Nanobody replacements against an elongation factor G-binding protein

The target was an Actinomycetes protein containing the C-terminal treble-clef zinc-finger domain of elongation factor G-binding proteins. Its sequence, possibly just one domain: MTEAQIRRAMSNCSRGDASAMTLPKDFAERDWPSLTFLGWRDPKLDQRGYVLRWRDGRPVGLLLRAAGSSMSRGRAAMCLLCQAVRTADEVTLFTARRAGDAGRRGDTVGTYVCAALNCIPGDELATRLDAFLDEVLHP

The starting binder, a 116-residue nanobody: QLQLVESGGGLVQAGGSMRLSCAASGTFDIYWMGWHRQAPGKQRELVAKITSGGTSYDDSVKGRFTISRDNTKNTVYLQMNSLKVEDTAVYYCAAILNRFPMELYWGQGTQVTVSS

Co-folded model of the target and the binder:
Amino acid sequence: MTEAQIRRAMSNCSRGDASAMTLPKDFAERDWPSLTFLGWRDPKLDQRGYVLRWRDGRPVGLLLRAAGSSMSRGRAAMCLLCQAVRTADEVTLFTARRAGDAGRRGDTVGTYVCAALNCIPGDELATRLDAFLDEVLHP
Amino acid sequence: QLQLVESGGGLVQAGGSMRLSCAASGTFDIYWMGWHRQAPGKQRELVAKITSGGTSYDDSVKGRFTISRDNTKNTVYLQMNSLKVEDTAVYYCAAILNRFPMELYWGQGTQVTVSS
Repeated sequence: MTEAQIRRAMSNCSRGDASAMTLPKDFAERDWPSLTFLGWRDPKLDQRGYVLRWRDGRPVGLLLRAAGSSMSRGRAAMCLLCQAVRTADEVTLFTARRAGDAGRRGDTVGTYVCAALNCIPGDELATRLDAFLDEVLHP
Repeated sequence: QLQLVESGGGLVQAGGSMRLSCAASGTFDIYWMGWHRQAPGKQRELVAKITSGGTSYDDSVKGRFTISRDNTKNTVYLQMNSLKVEDTAVYYCAAILNRFPMELYWGQGTQVTVSS
């Protein structure tokens, strides 16, 4: 995939936000035909993360923003990517702005993810990640 | 708000059996239910879980414990057979709602004590 294709795949943000995205250093070296998803943190904009998901042969990208909140000690959540139940020390709450009019009004959908966004995907990736994409993109 | 209430704990001799129950309040759509346990001085650990995709067990309880769910009552059960002293712990019911952000909800716990 080209850089321009990756930026156009971003589905829940402005063109400015897609242009400001820092791509992973190794993006040109990746075996794109074999990937089903990719997640990374922005090294320059430290509250931002990104997920690319291939659905029906098309890439769909989401901008995620770290909410800065931590869970109370003893609480846990399921990571969107690896689907493991993680404690408050291991996961970060991210929000994704909804598409369309809902997003223009400021609506978001939250999810917990391992903080680096690069954990190994769990067995239910298609079920859980695609459900999150649908919740964000089809308000 | 989702509330989970455990019952069925108590004292049992090694080799015995016990059944824990956990009732979830309301009519929430629950994606994941499970049991964790915490022995004194140890970390809380997942024992068993159930989703629509099936069940999963920690290796230390496979073949001895069975998790099951009655969706009509929003209740999950843990049948514990061939109990060992090492199974002594506070057992916590847990659930994840079928909605984002997929946060885990806990019960208050029930003590299980296995005497030799």

The site centred on target strand residues Ala76 to Cys79, Val85 and Val109 to Tyr112, along with loop residues Arg75, Leu80 and Glu124 and a helix bearing Arg128, Ala131, Phe132 and Glu135. Numbering is sequential in each chain, with no antibody scheme. The nanobody met this surface through CDR3 residues Phe100 to Leu104 and CDR1 residues Tyr31 and Trp32.

Each round tested a replacement in the incumbent, meaning the best design up to that point. However plausible they look, all structures and binding effects here were computed, not measured.

1. The predicted verdict on M102V in the binder's CDR3 was much weaker binding. Met102 had rested against target Met78, and their backbones shared a hydrogen bond. With valine, the nanobody could not be placed reliably. Valine is shorter and branches next to the backbone, so it may have lacked the reach or flexibility needed here. The starting design remained the incumbent.

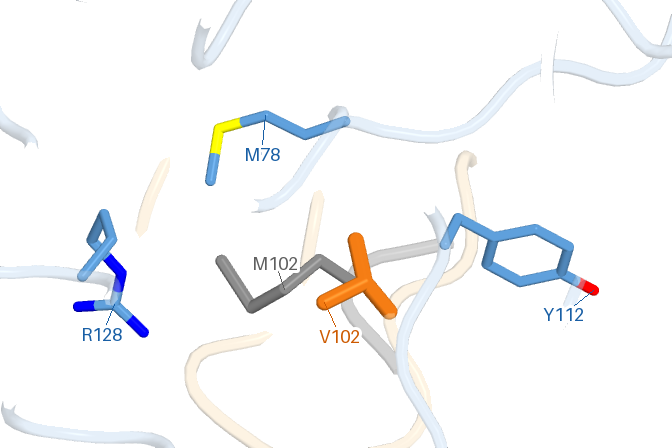
M102V overlaid on the earlier pose near target Met78, Tyr112 and Arg128, with the old side chain gray, the new one orange and target residues blue. In every panel, a dashed line is a polar contact in that particular model; some don't hold up in repeat predictions, and the text doesn't count them.

2. Due to F100Y in CDR3, the modelled interaction was badly undermined. The binder's Phe100 had nestled against target Val109 and the helix residues Ala131, Phe132 and Glu135, whereas the tyrosine variant had no convincing binding mode. Tyrosine adds only a hydroxyl, but burying that group without a hydrogen-bond partner is costly, which could have been the problem in this largely nonpolar spot. Phe100 stayed.

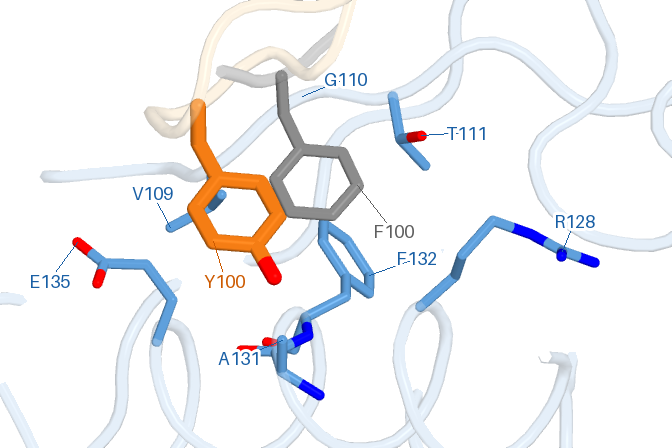
F100Y among target Val109, Arg128, Ala131, Phe132 and Glu135.

3. P101I, also in CDR3, was predicted to weaken binding. Pro101 had lain along target Gly110, Thr111 and Tyr112, and the isoleucine model was too uncertain to read contacts from. Both residues are nonpolar, but proline's ring also restrains the backbone and perhaps held the loop in a shape that matched this strand. The replacement was dropped.

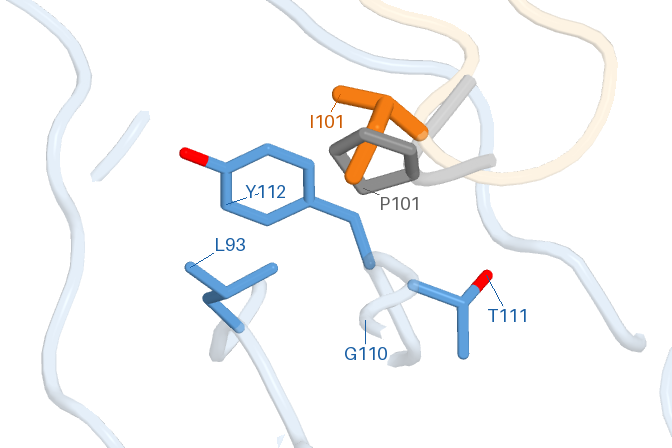
P101I beside target Leu93, Gly110, Thr111 and Tyr112.

4. For M102Q in CDR3, the computed verdict was greatly improved binding. Gln102 preserved methionine's backbone hydrogen bond and packing with target Met78. It added hydrogen bonds to Thr111 and to the backbones of Met78 and Tyr112, and also leaned against Tyr112. Elsewhere, the binder's Thr51 came into contact with target Glu124. Glutamine is about as long as methionine but ends in an amide that both donates and accepts hydrogen bonds, so it probably satisfied polar groups that neither methionine nor valine could. This variant became the incumbent.

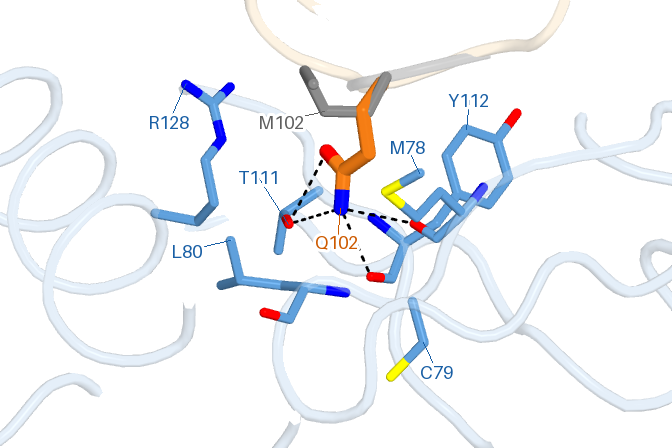
M102Q with target Met78, Cys79, Leu80, Thr111 and Tyr112.

5. With E103L in CDR3, the predicted interaction suffered severely. In the incumbent, Glu103 formed a salt bridge with target Arg75 and both hydrogen-bonded to and lay against Tyr112. The leucine variant yielded no dependable complex. Leucine has comparable bulk but can make neither polar interaction, a likely reason for the loss. Glu103 was kept.

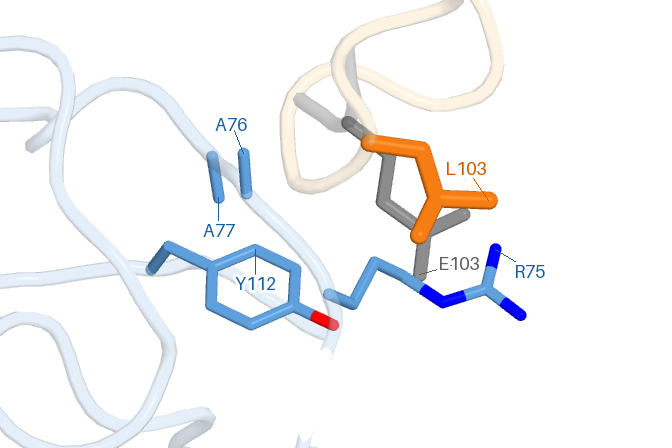
E103L superimposed on the earlier pose, near target Arg75 and Tyr112.

6. E103I was expected to weaken binding sharply. Ile103 only grazed target Tyr112, and both the hydrogen bond to that residue and the salt bridge to Arg75 were gone. The branched hydrocarbon apparently gave up glutamate's polar contacts without gaining useful packing in return, and the incumbent stood.

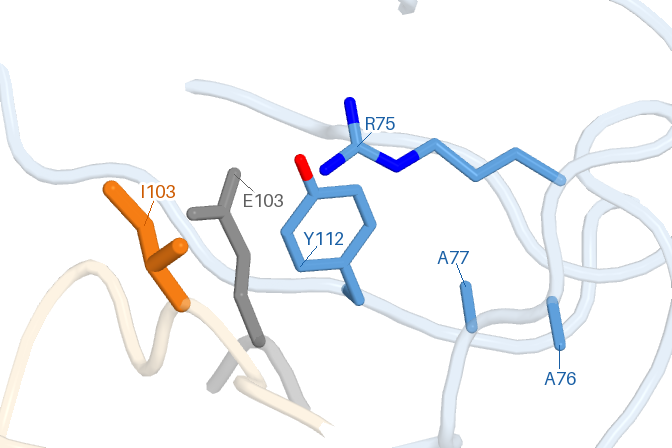
E103I next to target Arg75, Ala76, Ala77 and Tyr112.

7. The modelled verdict on E103A was far poorer binding. Alanine trims the side chain to a methyl group, removing the atoms that had engaged target Arg75 and Tyr112, and the nanobody's placement became uncertain. Since so small a residue is unlikely to clash, this pointed to the missing glutamate contacts as the cause. It was not adopted.

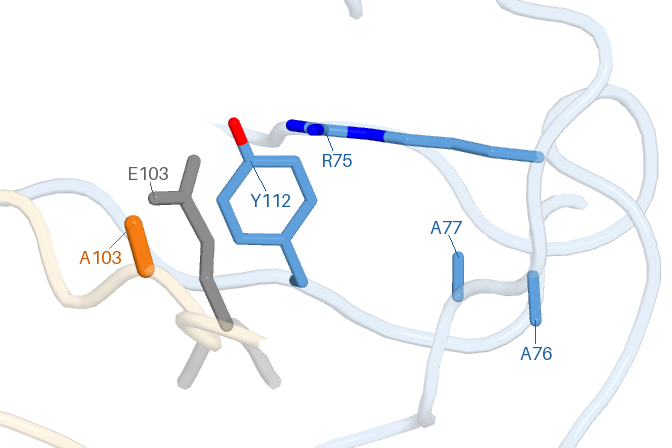
E103A with target Arg75, Ala76, Ala77 and Tyr112.

8. Owing to E103F, the computed interaction was greatly weakened. In principle, a phenyl ring could stack on target Tyr112 or against the positive charge of Arg75, glutamate's two partners. No credible arrangement emerged, however, suggesting that an aromatic face could not stand in for the carboxylate. The incumbent was unchanged.

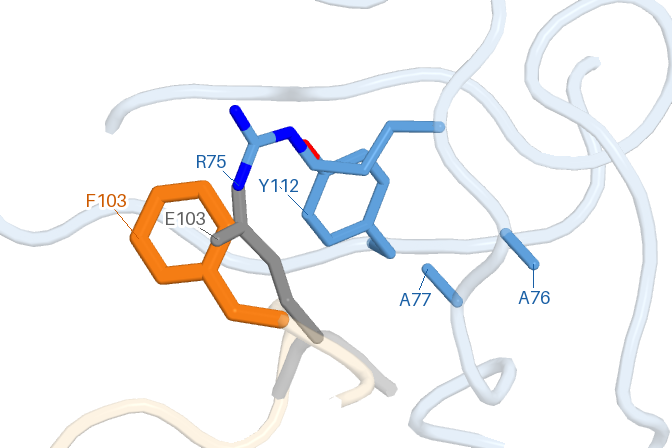
E103F placed on the earlier pose, beside target Arg75 and Tyr112.

9. Y31N in CDR1 was predicted to reduce binding substantially. The incumbent's Tyr31 hydrogen-bonded to target Glu124 while resting on Arg128, and the asparagine variant had no trustworthy fit. Asparagine can hydrogen-bond too, but it is much shorter and has no ring, so it probably could not serve both target residues at once. Tyr31 was retained.

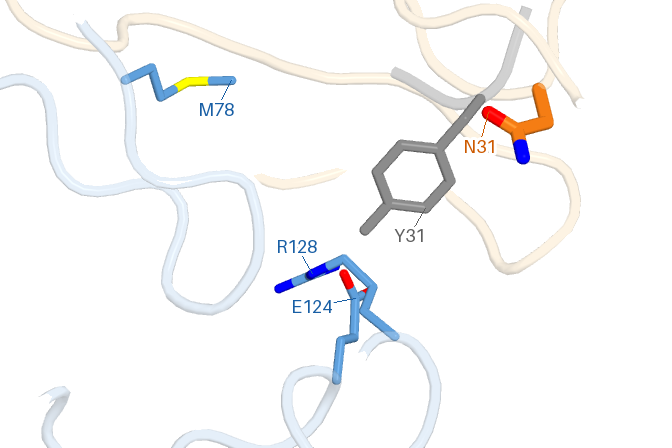
Y31N near target Met78, Glu124 and Arg128.

10. For E103V in CDR3, the predicted verdict was much worse binding. The complex was poorly defined, and valine had no way to reproduce the salt bridge to target Arg75 or the hydrogen bond to Tyr112. Nonpolar side chains from small to large had now fared badly here, implying that charge and hydrogen bonding mattered more than size. Glutamate stayed.

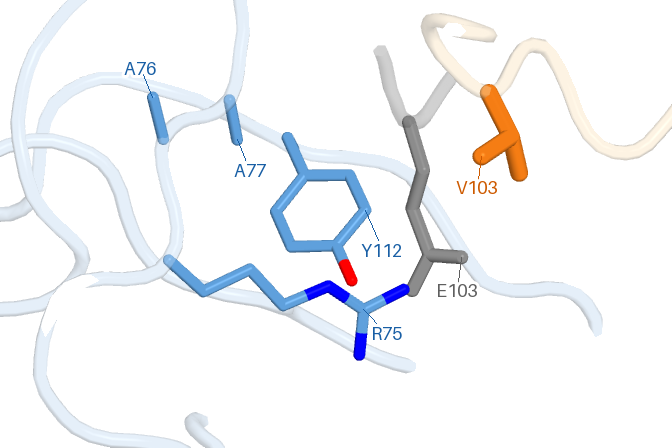
E103V alongside target Arg75, Ala76, Ala77 and Tyr112.

11. Due to L104D in CDR3, the modelled interaction was heavily undermined. Leu104 had shared a backbone hydrogen bond with target Ala76 and made nonpolar contact with Ala76 and Val85. Aspartate left the binding geometry unresolved. Its charge would likely have had to shed water against a hydrophobic patch that offered no compensation. The variant was set aside.

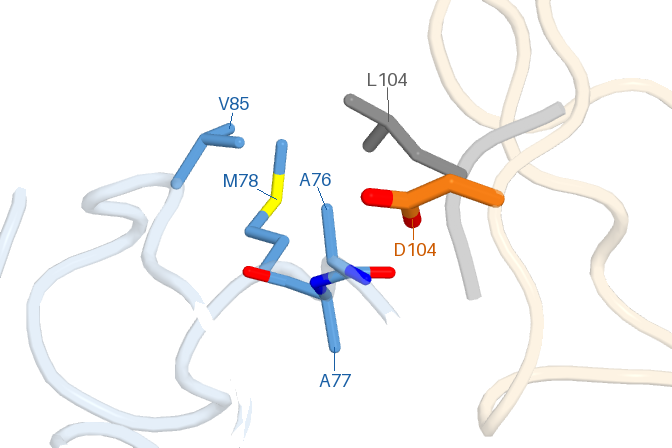
L104D overlaid on the earlier pose, with target Ala76, Ala77, Met78 and Val85.

12. K49F in CDR2 was expected to impair binding severely. In the incumbent, Lys49 formed a salt bridge with target Glu124, while the phenylalanine variant could not be positioned with any assurance. Losing the charge pair may explain this, although a bulky ring might also have been hard to accommodate. Lys49 remained.

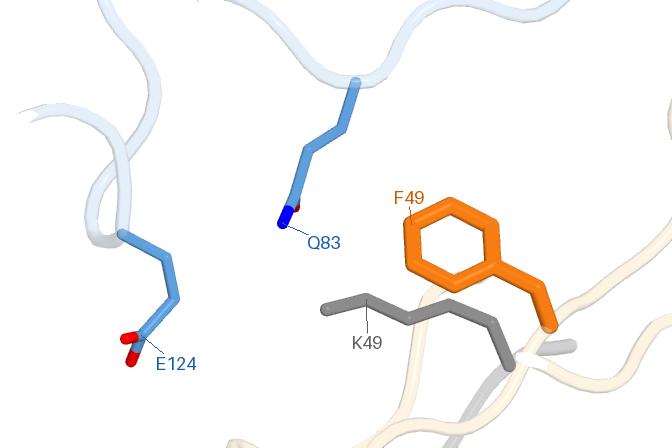
K49F near target Gln83 and Glu124.

13. The computed verdict on L104V in CDR3 was improved binding. Val104 kept the backbone hydrogen bond to target Ala76 and the contacts with Ala76 and Val85, and now touched Ala77 as well. The binder's Phe100 also gained contact with target Leu80. Valine is nonpolar, compact and comfortable in an extended backbone, so it may have let the loop settle more snugly along the target strand. The new incumbent carried both M102Q and L104V.

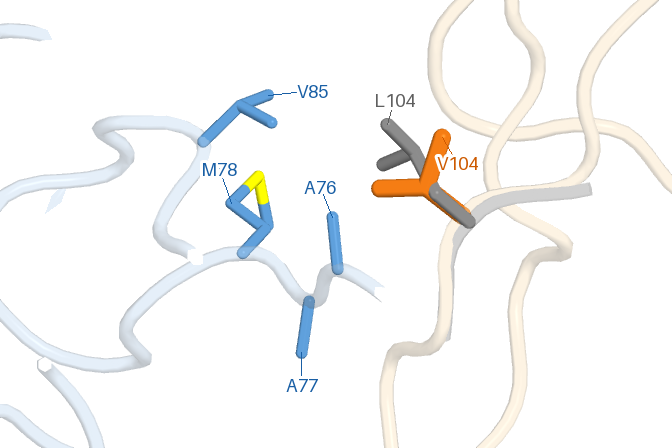
L104V beside target Ala76, Ala77, Met78 and Val85.

14. With W32E in CDR1, the predicted interaction deteriorated sharply. Trp32 had sat against target Val85, and no reliable pose was found with glutamate. Trading a broad aromatic surface for a smaller, charged group presumably removed hydrophobic cover from that valine, though tryptophan could also have supported the binder's own loops. Trp32 was kept.

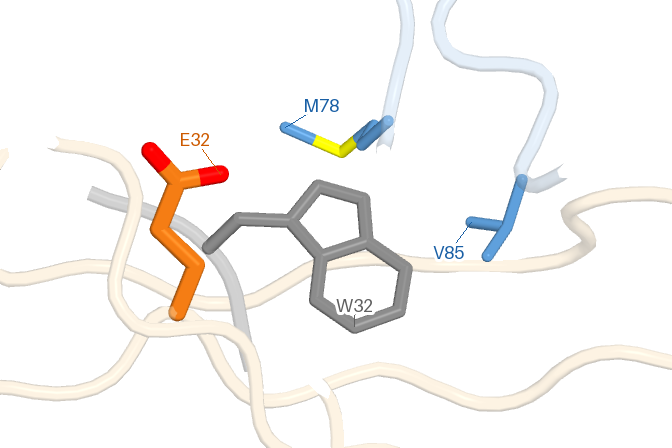
W32E with target Met78 and Val85.

15. T51Y in CDR2 was predicted to weaken binding. In the incumbent, Thr51 both touched and hydrogen-bonded to target Glu124. Tyr51 maintained the contact but lost the hydrogen bond, and the binder's Phe100 lost its contact with target Leu80. Tyrosine carries its hydroxyl much farther from the backbone, probably too far to take over threonine's role. The local contacts did not explain the change at Phe100. Thr51 stayed.

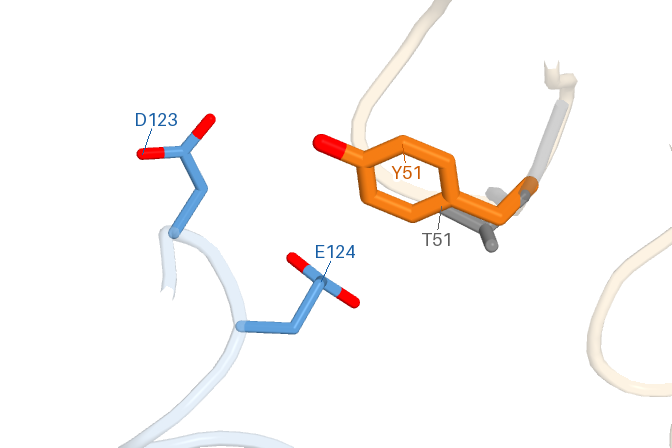
T51Y next to target Asp123 and Glu124.

16. For V104R in CDR3, the modelled verdict was far weaker binding. Valine had fitted against target Ala76, Ala77 and Val85 while holding the backbone hydrogen bond to Ala76. The arginine variant gave no interpretable interface. Taken with the aspartate result, this suggested that the patch disfavored charge of either sign, with arginine's length a possible further burden. The incumbent held.

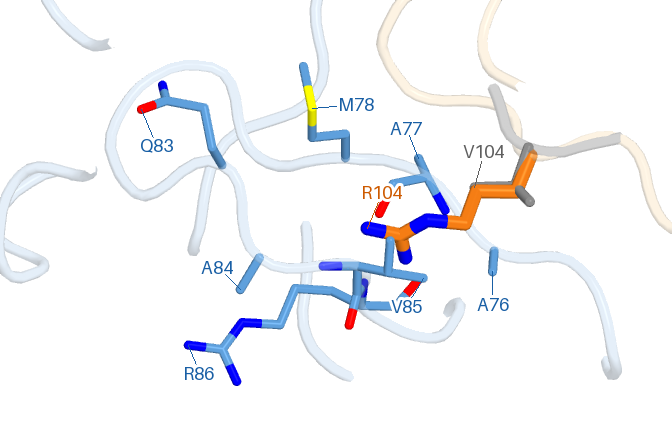
V104R superimposed on the earlier pose, near target Ala76, Ala77, Gln83, Val85 and Arg86.

The best design overall combined M102Q and L104V: QLQLVESGGGLVQAGGSMRLSCAASGTFDIYWMGWHRQAPGKQRELVAKITSGGTSYDDSVKGRFTISRDNTKNTVYLQMNSLKVEDTAVYYCAAILNRFPQEVYWGQGTQVTVSS

Its predicted binding was far better than that of the starting nanobody, although confidence in the modelled interface was only moderate.

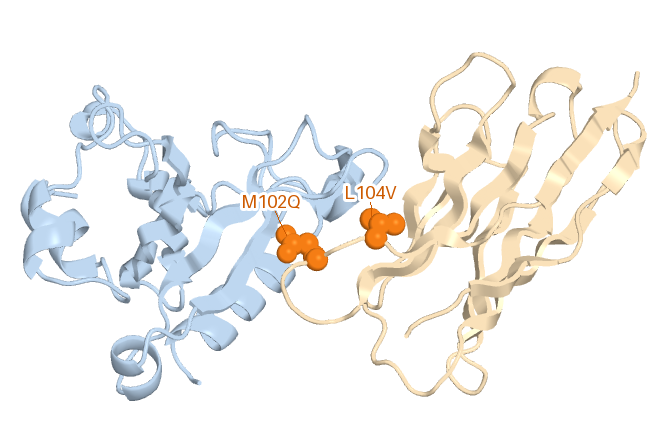
The whole final complex, with the target pale blue, the binder pale orange and the side chains from M102Q and L104V as orange spheres.

For this target, the predictions favored a CDR3 that paired its backbone with target Met78 and Ala76 through binder positions 102 and 104, with each side chain matched to its own patch. That meant phenylalanine at 100 for the mostly nonpolar surface between strand and helix, and proline at 101 against Gly110 and Tyr112. Position 102 did best with glutamine's long, hydrogen-bonding side chain, 103 with glutamate facing Arg75 and Tyr112, and 104 with a compact hydrophobe, valine ahead of leucine. The binder's Ile96 touched target Met78 and its Asn98 hydrogen-bonded to Arg128 in the final model, but neither was varied.

Outside CDR3, the predictions favored the aromatic Tyr31 and Trp32, plus the small, polar Thr51 beside target Glu124. Lysine was also preferred to phenylalanine at binder position 49, although its salt bridge was not among the final contacts. The replacements to avoid, by these predictions, were nonpolar residues at 103, either charge at 104, an acid at 32, the shorter asparagine at 31 or valine at 102, isoleucine at 101, aromatic rings at 49 or 51, and even one extra hydroxyl at 100.